# A minibinder against a bacterial thioredoxin-dependent peroxiredoxin

The target was a thioredoxin-dependent peroxiredoxin from bacteria.

Target sequence: MTNTTVDDRPVPLPPGTEAPEFQLPSTPDQMVSLAEFRGQPVILAFYPEDWSPVCSDQLALYQELLPEFKKFNAELVGISVDGIWSHLAFARDRNLHFPLLADFEPKGEVARTYQVYRATEGTSERALYVIDADGVVRWSYVSPVGINPGADGILRALESLVESGS

Starting binder: GENFKYLTEADIKELKKVFDKFLEEKGLNTEFPKEFLKEFLEEFRKNGMSYEEFLEAFFKFLEKFAEAR

Every binding outcome here was computed from predicted structures, and nothing was measured.

## The binder's N-terminal loop and helices 1 and 3

The first variant changed binder phenylalanine 4 to leucine and glutamate 14 to proline. Phe4, in the N-terminal loop, had rested on target Pro28 and Trp85, while Glu14, in helix 1, had hydrogen-bonded to the backbone of target Gly83. Predicted affinity was far lower, and the starting design remained the running best. No reliable pose emerged. Proline cannot make that side-chain bond and tends to distort helices, a plausible cause, though the two mutations were not separated.

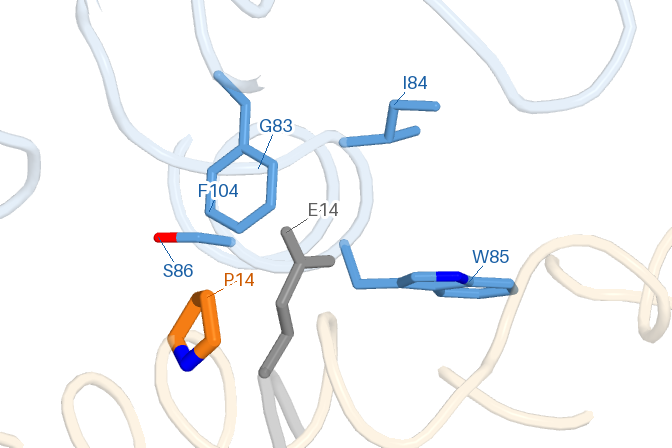
Glutamate 14 to proline near target Gly83, Ile84 and Trp85, with the old side chain gray, the new one orange and target residues blue. These views use one predicted model apiece and draw its polar contacts as dashes; some don't hold up in repeat predictions, and the text doesn't count them.

In helix 3, binder glutamate 56, which formed a salt bridge with target Arg92, was mutated to arginine. The calculation strongly disfavored this variant and could not place it with confidence. Reversing the charge probably turned an attraction into a repulsion.

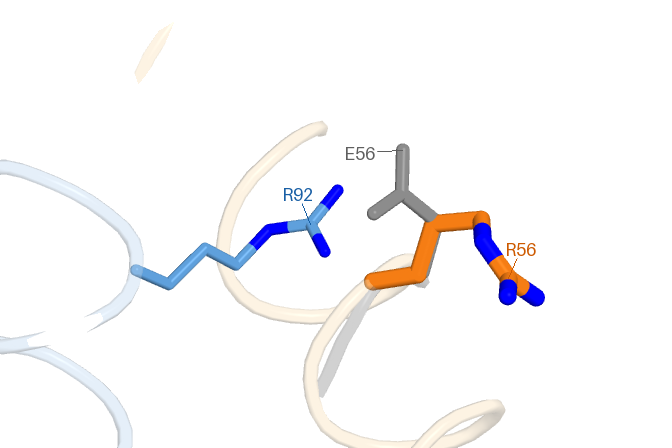
Glutamate 56 to arginine, beside target Arg92.

Binder lysine 21 to glutamate was paired with phenylalanine 54 to serine. Each original residue had lain against a target tryptophan, Lys21 on Trp51 and Phe54 on Trp85. The result was a large predicted loss, with no dependable pose. Both replacements offer less hydrocarbon surface to an indole ring, so either could have been responsible.

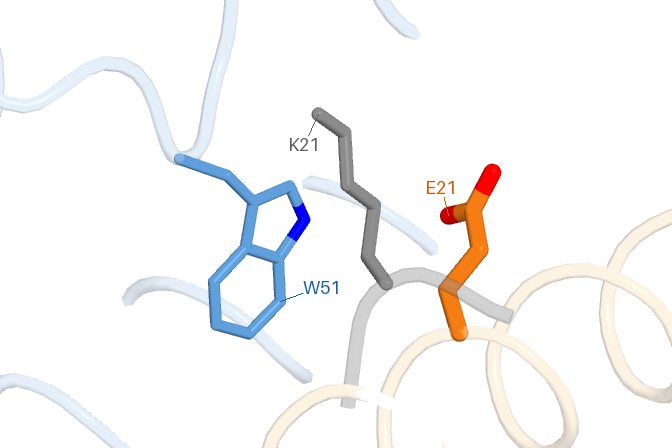
Lysine 21 to glutamate, beside target Trp51.

Another variant took binder glutamate 56, the partner of target Arg92, to leucine. Predicted binding was greatly reduced, and the binder's position became uncertain. Since a neutral residue fared poorly just as a positive one had, losing the salt bridge seemed costly even without added repulsion.

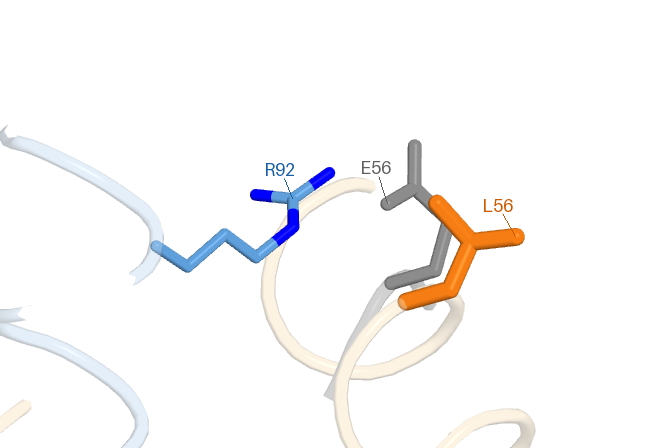
Glutamate 56 to leucine, next to target Arg92.

## The target helix around Leu88, Ala89 and Arg92

Binder valine 18 to phenylalanine came together with leucine 55 to glutamine. Val18 had touched target Trp51 and Ala89, and Leu55 had covered target Leu88, Ala89 and Arg92. The pair was predicted to impair binding severely and gave no trustworthy complex. The ring may have crowded the valine's site, or the polar amide may have suited the largely nonpolar patch poorly.

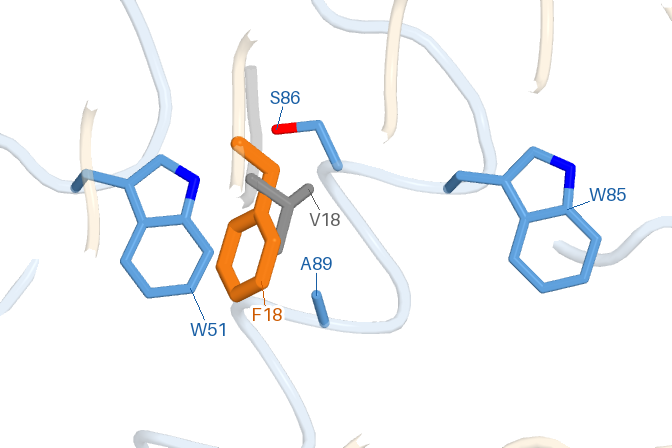
Valine 18 to phenylalanine, laid onto the earlier design's pose, with target Trp51, Trp85, Ser86 and Ala89.

Binder leucine 55 was then mutated alone to glutamate, over the same three target residues. Predicted affinity fell sharply, and no pose was well defined. Although target Arg92 offered a possible counter-charge, the cost of burying a carboxylate against Leu88 and Ala89 probably outweighed it.

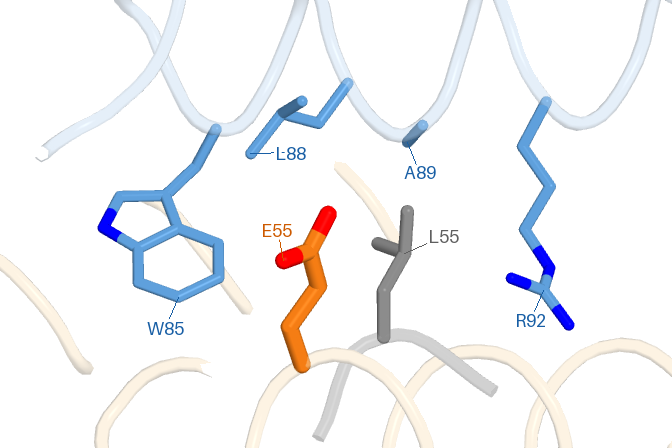
Leucine 55 to glutamate, facing target Trp85, Leu88, Ala89 and Arg92.

The next variant combined binder leucine 55 to tryptophan with phenylalanine 59 to serine. Phe59, one turn beyond Leu55, had shared its contacts with target Ala89 and Arg92 and also reached Asp93. The calculation disfavored the combination. Without a reliable pose, an oversized indole could not be distinguished from a missing phenyl ring as the cause.

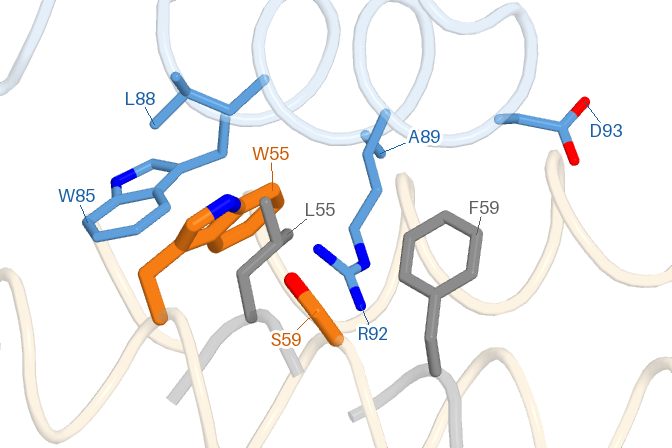
Leucine 55 to tryptophan and phenylalanine 59 to serine, along target Leu88, Ala89, Arg92 and Asp93.

Binder lysine 21 to methionine and leucine 55 to phenylalanine altered the contacts with target Trp51 and the Leu88 patch, respectively. Predicted binding was essentially unchanged, and the variant was not kept. Met21 still lay on target Trp51, while Phe55 retained the leucine's partners and added Trp85. Binder Val18 shifted from target Ala89 to Trp85, and target Asp93 gained a contact with binder Phe22 and a salt bridge with Lys26. Both nonpolar replacements appeared tolerable, but the added contacts brought no net benefit.

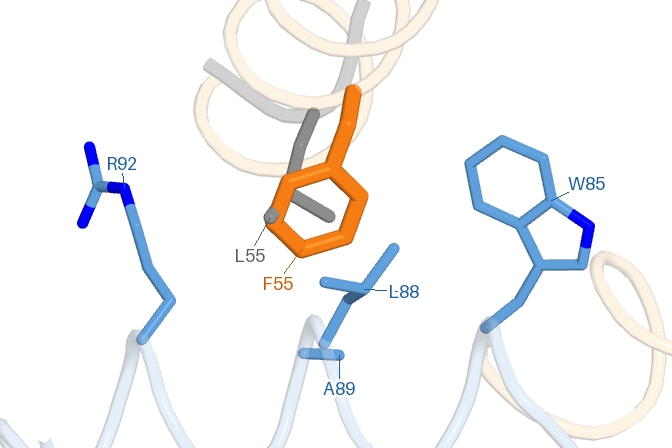
Leucine 55 to phenylalanine, with target Trp85, Leu88, Ala89 and Arg92.

## Around target Trp85

Binder glutamate 14 to arginine was tried with phenylalanine 54 to isoleucine, replacing the partners of target Gly83 and Trp85. A large predicted loss followed, leaving no credible binding arrangement. Arginine cannot accept hydrogen bonds as a carboxylate does, and isoleucine lacks an aromatic face, so both may have contributed.

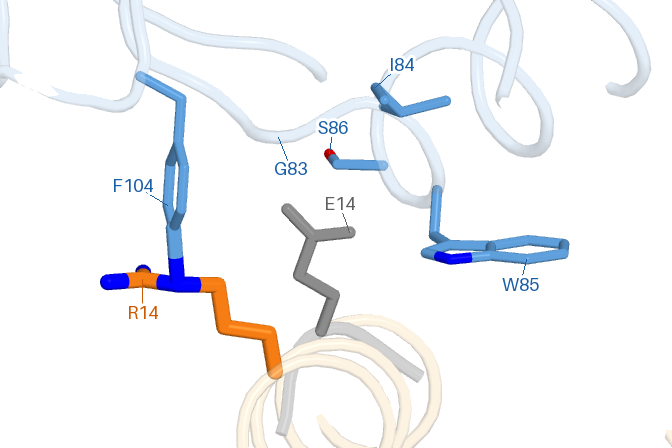
Glutamate 14 to arginine, near target Gly83, Ile84, Trp85 and Ser86.

Two binder residues touching target Trp85 were changed next, aspartate 11 to alanine and phenylalanine 54 to tyrosine. Predicted affinity stayed about the same, so the starting design was still the running best. Both new residues remained against Trp85, and binder Tyr6 replaced Phe4 on target Pro28. This suggested that the charge at position 11 was dispensable here and that position 54 could accommodate another aromatic ring.

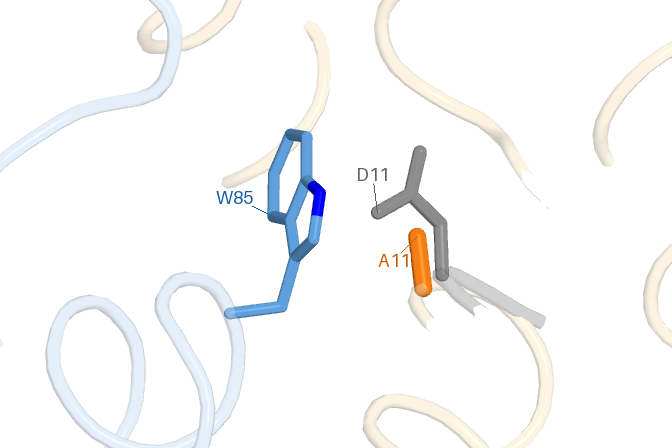
Aspartate 11 to alanine, beside target Trp85.

## From the target's Pro28 loop to Arg94

Binder lysine 21 to arginine was combined with tyrosine 51 to tryptophan. Lys21 had touched target Trp51, while the binder's own residue 51, in helix 3, had contacted target Thr27, Pro28, Asp29, Trp85 and Leu88. The calculation favored this variant, which became the running best. Binder Trp51 gave up Trp85 but hydrogen-bonded to Asp29 while covering Thr27, Pro28 and Leu88. Arg21 stayed on target Trp51, near the like charge of target Arg94, and binder Phe59 lost contact with Asp93. An indole that both covers the loop and donates a hydrogen bond could explain the gain, although arginine's share was unresolved.

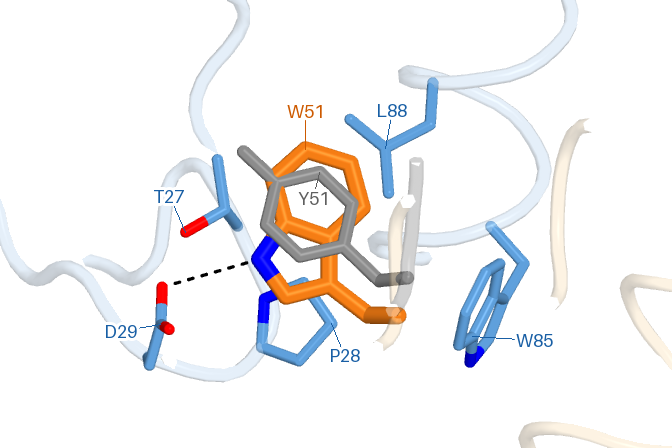
Binder tyrosine 51 to tryptophan, with target Thr27, Pro28, Asp29 and Leu88.

On this background, binder glutamate 25 was mutated to aspartate and leucine 55 to phenylalanine. In the running best, Glu25 sat near the like charge of target Asp93, and Leu55 touched target Trp85, Leu88 and Arg92. Predicted affinity was far higher, and both mutations were carried forward. Asp25 remained near Asp93 but touched target Trp51 and formed a salt bridge with Arg94, as Glu25 had with that arginine at the start. Phe55 added target Ala89. Binder Glu14 gained hydrogen bonds to the backbone of target Ile84 and Trp85 and moved away from Asp82 and Phe104. Because Phe55 had brought no gain alongside Met21, the benefit may have depended on Asp25 or on the new background.

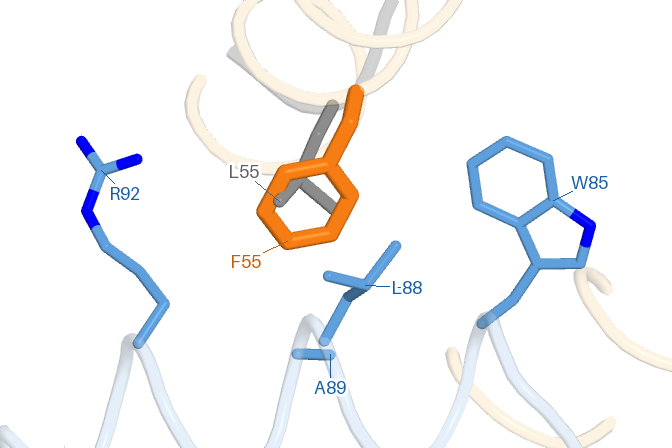
Leucine 55 to phenylalanine, against target Trp85, Leu88, Ala89 and Arg92.

Binder phenylalanine 4 to arginine and phenylalanine 59 to isoleucine followed. Phe4 had lain on target Pro28 and Trp85, and Phe59 on target Ala89, Arg92 and, once more, Asp93. Predicted binding was reduced. Arg4 found no stable partner, and Ile59 kept Ala89 and Arg92 but missed Asp93. Reduced aromatic coverage at either site was a likely reason.

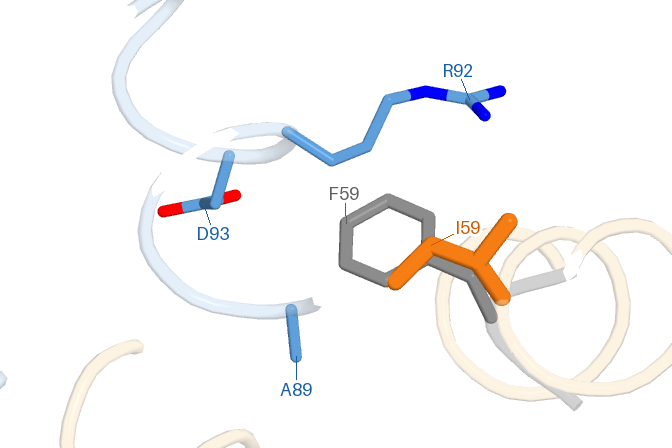
Phenylalanine 59 to isoleucine, with target Ala89, Arg92 and Asp93.

Another variant changed binder glutamate 14 to arginine and returned binder tryptophan 51 to tyrosine. Glu14 had hydrogen-bonded to the backbone of target Ile84, Trp85 and Ser86, and the tryptophan to target Asp29. The pair was heavily disfavored by the calculation, with no convincing pose. Tyrosine had been compatible with the starting complex, so suspicion fell more on arginine, though it was never tested alone.

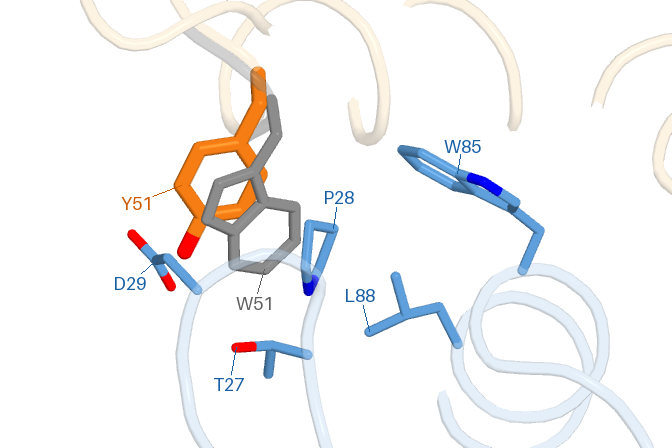
Binder tryptophan 51 to tyrosine, laid onto the earlier design's pose, with target Thr27, Pro28, Asp29 and Leu88.

Binder lysine 5, a loop residue with no persistent target contact, was mutated to tyrosine. This single change was predicted to improve binding and joined the running best. Tyr5 settled on target Pro28 and Trp85, while binder Phe4 left both. One ring had thus replaced another, perhaps because position 5 presented it at a more suitable angle.

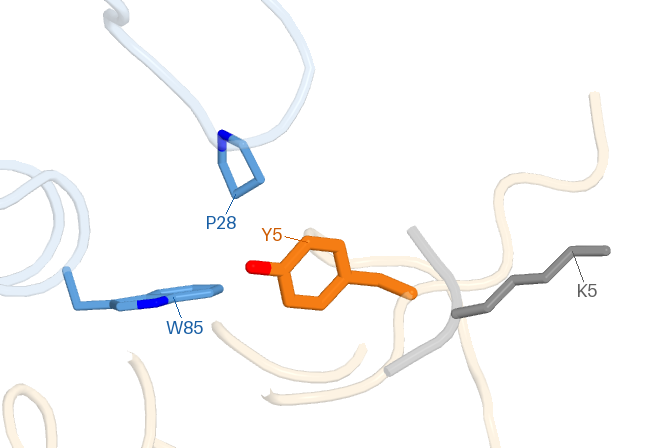
Lysine 5 to tyrosine, with target Pro28 and Trp85.

## Binder helix 1 and the start of the target helix

Binder glutamate 14 to aspartate was paired with leucine 15 to methionine. Glu14 had bonded to the target backbone from Ile84 to Ser86, and Leu15 had leaned on target Trp85. The predicted loss was large. Asp14 kept the bonds to Ile84 and Trp85 but lost Ser86, probably through its shorter reach. Met15 still touched Trp85, so its contacts revealed no defect.

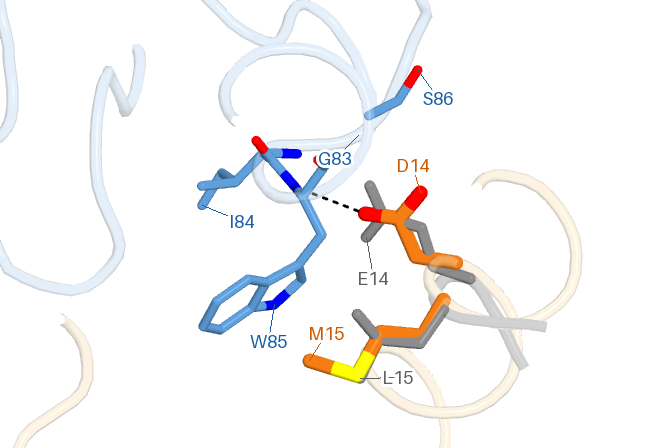
Glutamate 14 to aspartate and leucine 15 to methionine, with target Gly83, Ile84, Trp85 and Ser86.

Binder leucine 15 to phenylalanine came with arginine 21 to tyrosine. Leu15 had touched target Trp85, while Arg21 now lay on target Trp51 and hydrogen-bonded to the backbone of Asp50. Predicted affinity was much lower. Both rings kept their tryptophan partners, but the bond to Asp50 disappeared. That loss, crowding at position 15, or both could have been responsible.

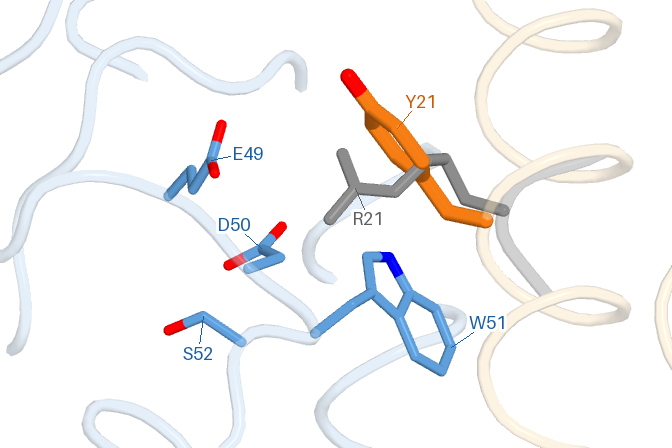
Arginine 21 to tyrosine, with target Glu49, Asp50, Trp51 and Ser52.

Binder glutamate 14 to aspartate was also tested alone, at the same stretch of target backbone. Predicted binding was reduced, though less than when Met15 accompanied it. The Ser86 bond was again missing, and a new contact between binder Leu7 and target Trp85 did not compensate. Side-chain length evidently mattered even with the charge preserved, and the comparison suggested that methionine had carried its own cost.

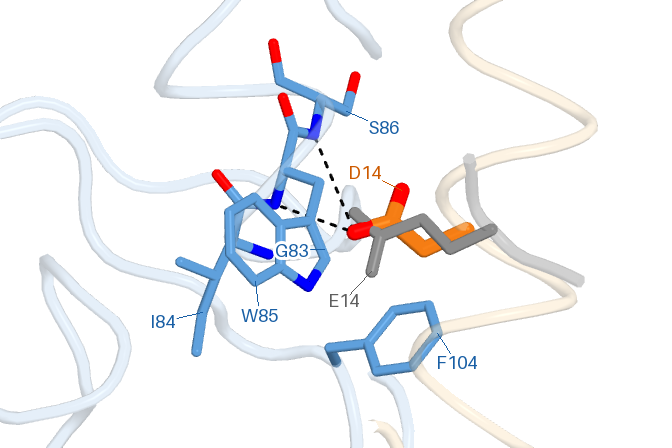
Glutamate 14 to aspartate, near target Gly83, Ile84, Trp85 and Ser86.

Binder glutamate 14 to threonine replaced the same backbone-bonding carboxylate with a short, neutral side chain. The calculation strongly disfavored it. Thr14 touched target Trp85 but made none of the backbone bonds, while binder Arg21 gained a salt bridge with target Asp82. The first turn of a helix exposes backbone NH groups, and glutamate probably capped those of the target in a way threonine could not.

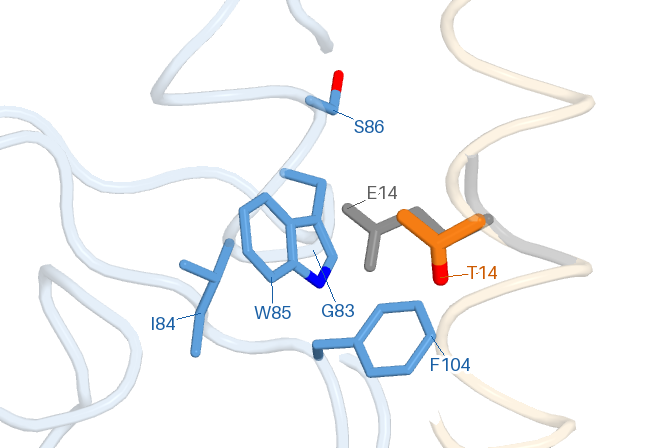
Glutamate 14 to threonine, near target Gly83, Ile84, Trp85 and Ser86.

## The interface as a whole

The best design carried lysine 5 to tyrosine, lysine 21 to arginine, glutamate 25 to aspartate, tyrosine 51 to tryptophan and leucine 55 to phenylalanine. Its predicted affinity was far higher than that of the starting binder, and its interface was modelled with confidence.

Final binder: GENFYYLTEADIKELKKVFDRFLEDKGLNTEFPKEFLKEFLEEFRKNGMSWEEFFEAFFKFLEKFAEAR

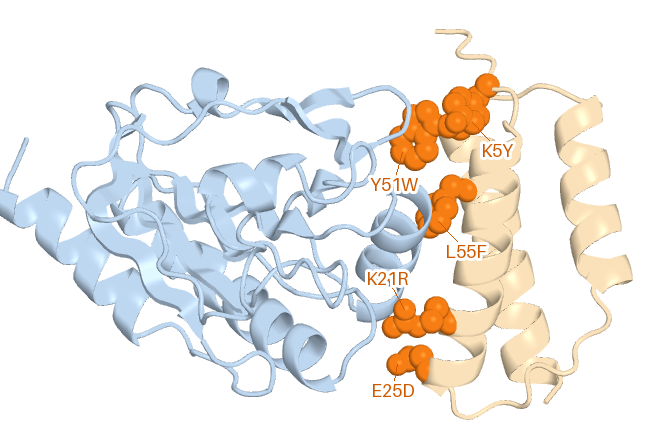
The final complex, with the target pale blue, the binder pale orange and side chains that differ from the start as orange spheres.

The predictions favored a binder that surrounded target Trp85 and the adjoining helix face with nonpolar side chains: Tyr5, Leu15, Val18 and aromatic rings at positions 54, 55 and 59. Single mutations gave the clearest support for Tyr5 and for two glutamates, Glu14 reaching the backbone of target Ile84 to Ser86 and Glu56 pairing with target Arg92. Support came only from paired mutations for binder Trp51 against the target's Pro28 loop, Arg21 against target Asp50 and Trp51, Asp25 beside target Arg94, and phenylalanine over leucine at position 55.

The predictions argued against shortening or neutralizing binder Glu14, removing the negative charge at position 56, or introducing one at position 55. Variants that put nonaromatic residues at positions 54 or 59, or phenylalanine at positions 15 or 18, were also disfavored, although each carried a second mutation.